# Designing a nanobody against holo-ACP synthase

Target, holo-ACP synthase from Elusimicrobia bacterium UBA7019: MNIGIDIEEIKRFQKLLKDKNFIELVFSRDEIEYCSSKKKNAVQHFAVRFAGKEAVWKAINKSKKLVITDISFKNSVLGKPEVYIKGKKASYIDISFSHNKTTVVAVAVSSK

Starting nanobody: EVQLVESGGGLVQAGGSLRLSCVASGIFFDDSIMAWYRQPPGNERDWVATIFRQLTKYADSVKGRFTVSRDNAKNTLYLQMNSLEPEDTATYYCWDGESDIWGQGTLVTVSS

Predicted starting complex, target first:
Amino acid sequence: MNIGIDIEEIKRFQKLLKDKNFIELVFSRDEIEYCSSKKKNAVQHFAVRFAGKEAVWKAINKSKKLVITDISFKNSVLGKPEVYIKGKKASYIDISFSHNKTTVVAVAVSSK
Amino acid sequence: EVQLVESGGGLVQAGGSLRLSCVASGIFFDDSIMAWYRQPPGNERDWVATIFRQLTKYADSVKGRFTVSRDNAKNTLYLQMNSLEPEDTATYYCWDGESDIWGQGTLVTVSS
Repeated sequence: MNIGIDIEEIKRFQKLLKDKNFIELVFSRDEIEYCSSKKKNAVQHFAVRFAGKEAVWKAINKSKKLVITDISFKNSVLGKPEVYIKGKKASYIDISFSHNKTTVVAVAVSSK
Repeated sequence: EVQLVESGGGLVQAGGSLRLSCVASGIFFDDSIMAWYRQPPGNERDWVATIFRQLTKYADSVKGRFTVSRDNAKNTLYLQMNSLEPEDTATYYCWDGESDIWGQGTLVTVSS
């Protein structure tokens, strides 16, 4: 069992998201569409997904073959984030997101 | 405080090569999101390349000719520029996405 954690300040992403090249470097097209649809809450949704990608990467990236853009998230019908690796659902990874007004955190646990 | 110092600019003949360096201080360089931009004379600043860890992204106009890289032991970002063209003439800036700080720039002039 492997664990990864990442914490991020939301205001960090207020600056970074002004650069669309950073957005496109890190986030999938589907993630960009989803997060942008949140309008004034978009920055928080980007920030928590970045923290999630970092947490998953820390938990499972033993060989350096995985890059952060290989990791993405989709919400289930019940609103739970589910992890995708290179477009394929990774049921062996559980992810949890949390936030307050200034900070997001993500925890990833892998059974592999 | 964060400081970025570019060097390596100069006059070069078309078809030639230059390597630019950007030495960073005051940041945690290993996890920084960094980029190269350039400002042609009388024009706006254009994005050239972004790097985060092993991920790189390039503007279409420089793909295949420019390579961005980093040396974490030296806190240095590099831009290797090959097959230079007169259109590459610009002041080149490095940018740290974490602090939103720019270097002072280094001038590259490509003569035909």

The site is largely helical, combining the target's hydrophobic L16, F22, L25 and F50 with its charged R12, E24 and E54. The nanobody meets it with all three CDR loops and part of its framework. Residues are numbered sequentially along each chain, without an antibody scheme.

Every structure and binding outcome here comes from prediction, with no measurement behind it. Each candidate is compared with its parent, the best design so far.

## CDR2 and CDR3

Problem: Classify the predicted effect of K57E/D100E on affinity: enhancing, neutral or detrimental?

Solution: Strongly detrimental, so the parent stays. Binder K57 in CDR2 forms a salt bridge with target E24, while D100 in CDR3 only grazes target K15. The candidate cannot be placed reliably. Repulsion from target E24 is a plausible cause, but neither substitution is tested alone.

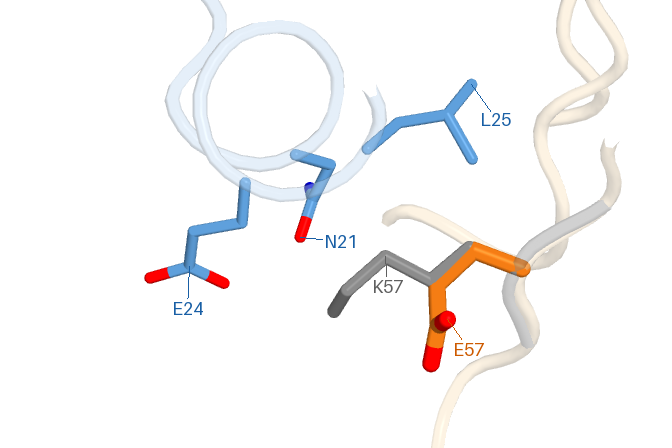
K57E beside target N21, E24 and L25, with the old side chain gray, the new one orange and target residues blue. The close-ups each come from a single predicted structure, whose polar contacts are dashed; the discussion ignores those that don't recur across predictions.

Problem: Is predicted binding better after R53P/G97Y, or not?

Solution: Not. It is far worse, and the pair is dropped. In the parent, R53 pairs with target E54, and G97 in CDR3 lightly brushes target L16. Proline may distort CDR2, or tyrosine may crowd the interface, but no dependable pose emerges to distinguish these explanations.

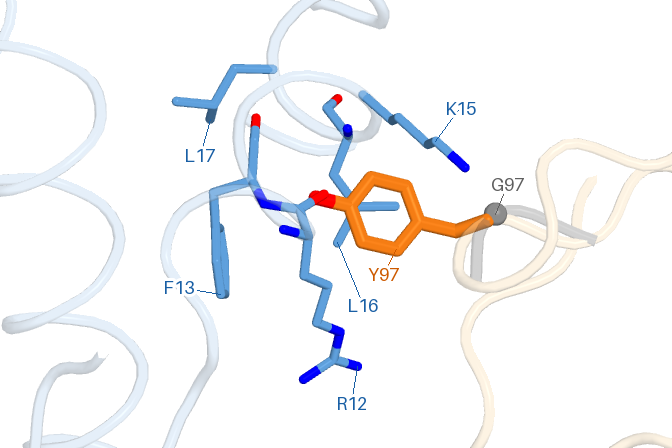
G97Y near target R12, F13, K15, L16 and L17.

## CDR2 and neighboring CDR1

Problem: Say plainly whether F52Y/R53F is expected to help or harm binding.

Solution: It harms greatly, and the parent stands. Binder F52 originally rests against target F50, beside the salt bridge from binder R53 to target E54. Phenylalanine cannot form that bridge, but with two substitutions and an uncertain pose, neither can take the blame alone.

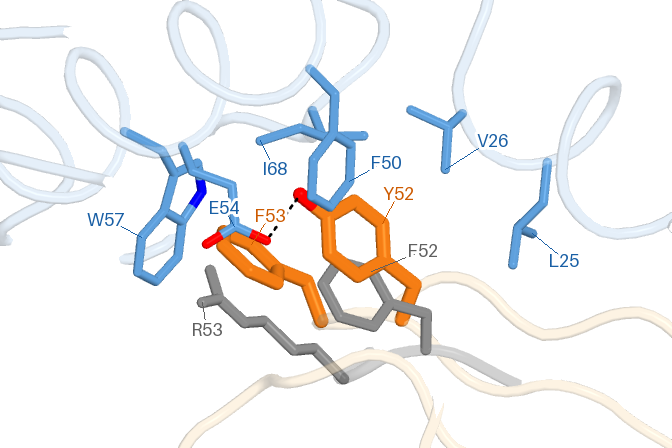
F52Y/R53F with target L25, V26, F50, E54, W57 and I68.

Problem: In your view, is L55H a predicted gain or loss for binding?

Solution: A gain, and it becomes the parent. Leucine at this CDR2 position contacts target L25 and V67. Histidine lies against target L25, E54, W57 and I68 and hydrogen-bonds to E54, suggesting that a polar ring suits this partly oily, partly charged patch. The pose also shifts: binder Y37 gains a hydrogen bond to target N21, binder F52 reaches target R12 and F22, and binder K57 loses its salt bridge.

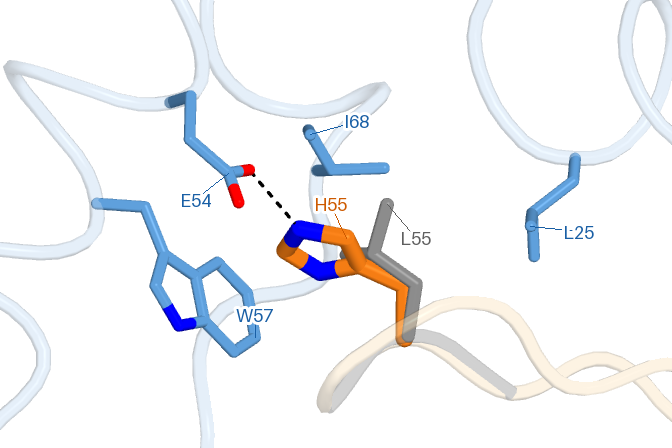
L55H among target L25, E54, W57 and I68.

Problem: For modelled binding, is R53G an improvement or a regression?

Solution: A regression, so arginine stays. In the shifted pose, binder R53 forms salt bridges with target D6, E8 and E54 and touches target F50, although the target's positive R12 is close. Glycine keeps no steady contact. The cost may come from lost interactions or from a more flexible loop.

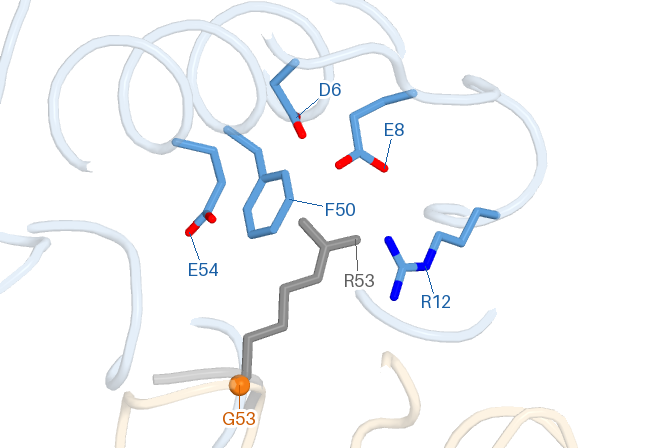
R53G with target D6, E8, R12, F50 and E54.

Problem: Would F52S/R53H help or hurt the predicted interaction?

Solution: Hurt, severely, and neither is kept. The parent's F52 contacts target R12, F22 and F50, while its R53 engages the acidic cluster. The candidate has no trustworthy pose. A small serine and a mostly uncharged histidine probably give up too much packing and attraction together.

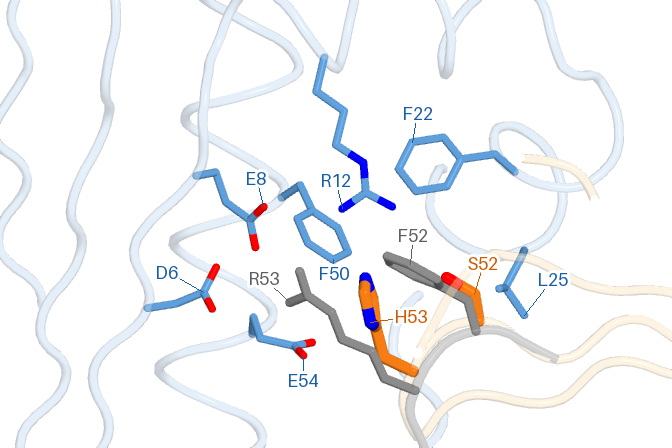
F52S/R53H with target D6, E8, R12, F22, L25, F50 and E54.

Problem: Is the computed effect of I33V/F52Y on affinity enhancing, neutral or detrimental?

Solution: Enhancing, and both carry forward. In CDR1, the smaller V33 keeps contact with target F22 but leaves target N21. Binder Y52 retains target F22 and F50 while no longer resting on target R12. Binder R53 also escapes the like charge of R12, and binder E98 gains a salt bridge to target K15. Neither substitution can be credited separately, but tyrosine is evidently acceptable at position 52 in this setting.

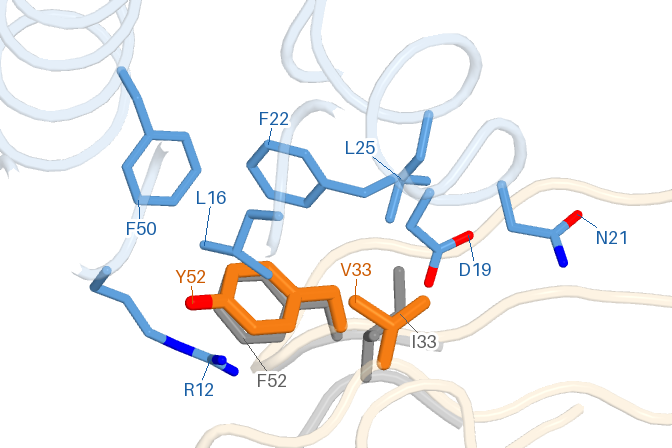
I33V/F52Y with target R12, L16, D19, N21, F22, L25 and F50.

Problem: Is binding expected to be better after M34L, or not?

Solution: Not better; about unchanged, so methionine remains. Neither side chain at this CDR1 position touches the target steadily. Contacts elsewhere rearrange without a net benefit.

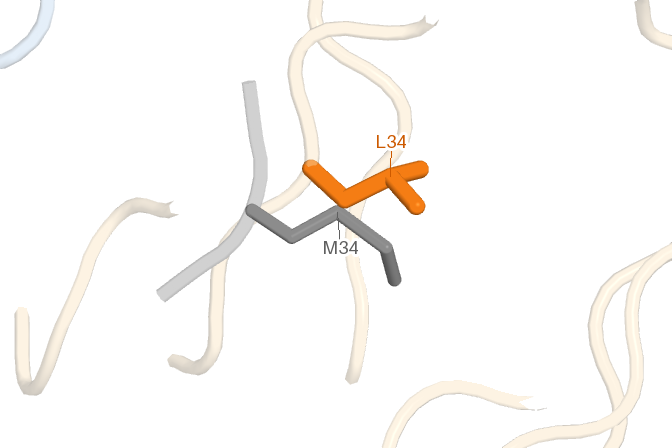
M34L, with no target residue near enough to draw.

Problem: Say plainly whether R53K/Q54Y helps or harms predicted binding.

Solution: It harms, and the parent stays. Lysine keeps the salt bridges to target D6 and E54, but loses target E8 and F50 and sits near the target's positive K58. Binder Y54 settles against target W57, which glutamine only skims. That packing may fail to offset lysine's poorer fit, though the two effects are not isolated.

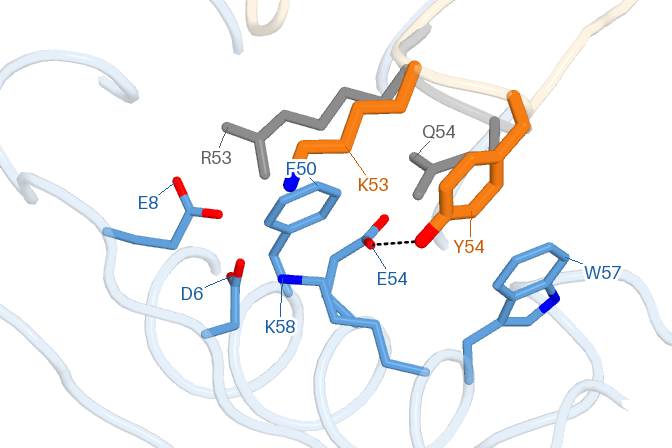
R53K/Q54Y with target D6, E8, F50, E54, W57 and K58.

## CDR3 opposite target L16 and D19

Problem: Would you judge G97V a gain or a loss for modelled binding?

Solution: A gain, giving a new parent. Glycine scarcely reaches target D19, whereas valine lies against both target L16 and D19. A compact hydrophobic side chain plausibly fills space that glycine leaves empty. Elsewhere, binder V33 gains contact with target L16, binder Y52 hydrogen-bonds to target R12, and binder W47 replaces T50 and W95 against target N21.

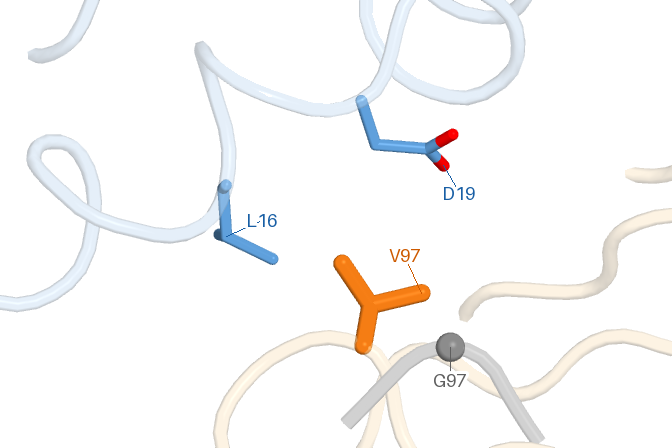
G97V beside target L16 and D19.

## CDR2 opposite the target's acidic residues and W57

Problem: In predicted binding, is K57R an improvement or a regression over the parent?

Solution: Neither; it performs on par, and lysine stays. Both side chains lie along target E24 and L25, and arginine adds a salt bridge to E24. The cost of drawing those charges away from water may cancel the attraction.

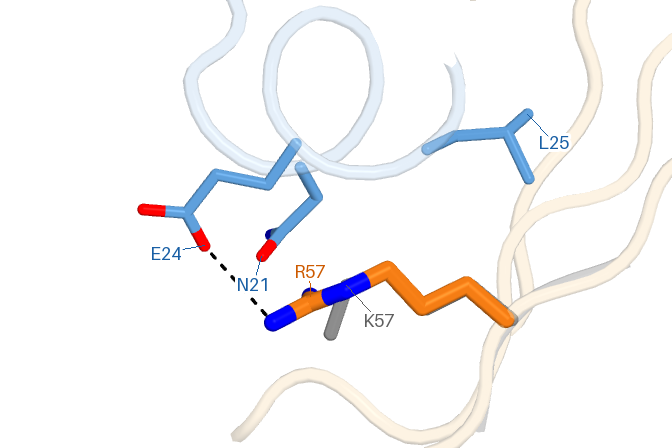
K57R beside target N21, E24 and L25.

Problem: Would Q54V help or hurt the modelled interaction?

Solution: Neither, really, so it is not adopted. Glutamine and valine both rest on target W57, which suggests that this contact does not need glutamine's amide.

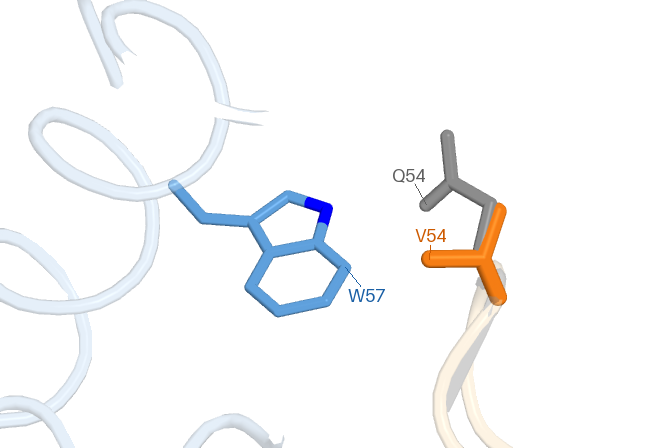
Q54V beside target W57.

Problem: Classify the expected effect of R53N on affinity: enhancing, neutral or detrimental?

Solution: Neutral, leaving the parent in place. Asparagine gives up the salt bridges to target D6, E8 and E54 and merely brushes E54. It also removes a positive charge near target R12 and K58, so lost attraction and relieved repulsion may balance. The contrast with R53G could reflect glycine's flexibility or the different parent.

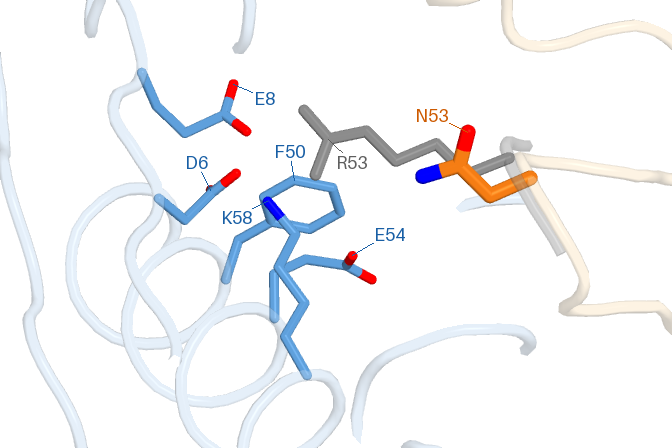
R53N with target D6, E8, F50, E54 and K58.

Problem: Is computed binding better after Q54A, or not?

Solution: Not better; much the same, and glutamine remains. Alanine hardly reaches target W57, so glutamine's packing there appears to contribute little.

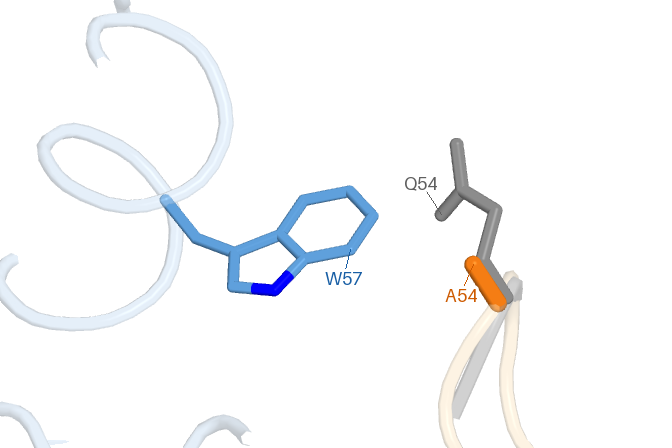
Q54A beside target W57.

Problem: Put plainly, does R53E help or harm predicted binding?

Solution: Neither, really, and the parent is retained. Glutamate loses arginine's salt bridges and places a negative charge near target E54. Binder Y52 gains contact with that residue, but binder Y37 and Y52 lose their hydrogen bonds. The contacts do not explain why this is tolerated.

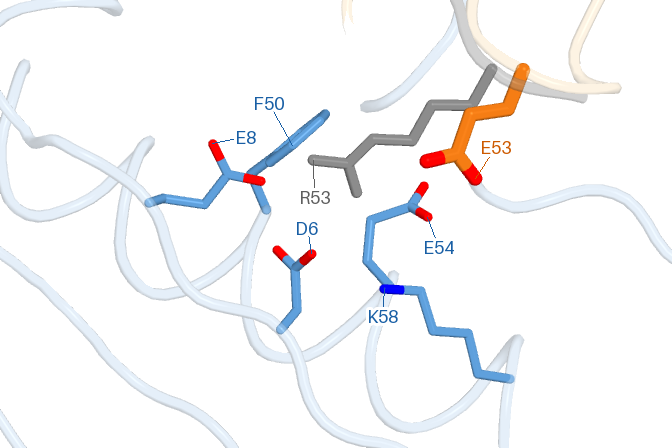
R53E with target D6, E8, F50, E54 and K58.

Problem: In your view, is H55Y a gain or a loss for predicted binding?

Solution: A loss, so histidine stays. Tyrosine keeps the packing against target L25, W57 and I68 but loses both contact and hydrogen bond with target E54. Binder Y52 also parts from target R12 and F22, and binder R53 from target D6. The larger ring seems unable to reproduce histidine's polar fit.

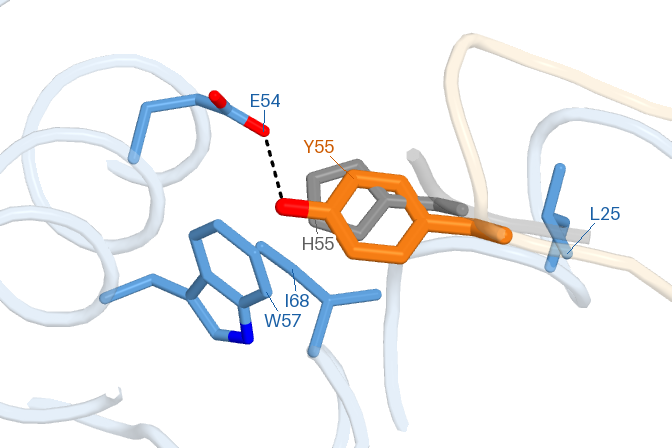
H55Y among target L25, E54, W57 and I68.

## The whole interface

The best design carries I33V/F52Y/L55H/G97V. It is predicted to bind far better than the start, with a confidently modelled interface.

Final sequence: EVQLVESGGGLVQAGGSLRLSCVASGIFFDDSVMAWYRQPPGNERDWVATIYRQHTKYADSVKGRFTVSRDNAKNTLYLQMNSLEPEDTATYYCWDVESDIWGQGTLVTVSS

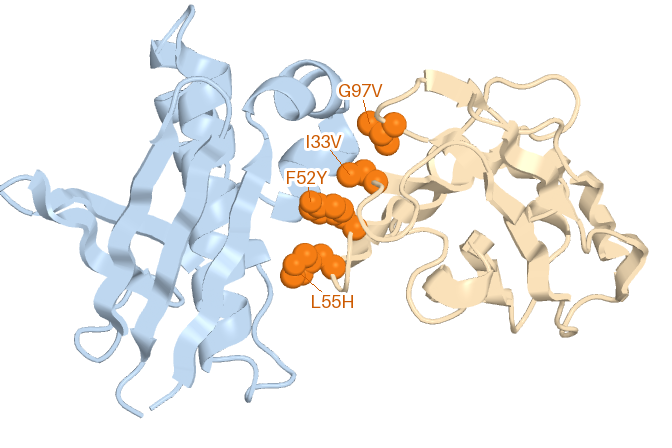
The final complex, with the target pale blue, the binder pale orange and side chains that differ from the start as orange spheres.

The predictions favor close packing supported by well-placed hydrogen bonds. The clearest preferences are histidine at binder position 55, fitting against target L25, W57 and I68 while bonding to E54, and a compact hydrophobic valine at 97, against target L16 and D19. Valine at 33 and aromatic tyrosine at 52 are favored as a pair, covering target L16, F22 and F50.

Salt bridges are a less reliable guide to predicted affinity. Adding one at binder position 57 brings no clear benefit, and in the final background position 53 accepts asparagine or glutamate. Position 54 tolerates valine or alanine. The predictions argue against tyrosine at 55 and, in earlier parents, against glycine at 53, K57E/D100E, and every tested pair that replaces R53 along with another interface residue.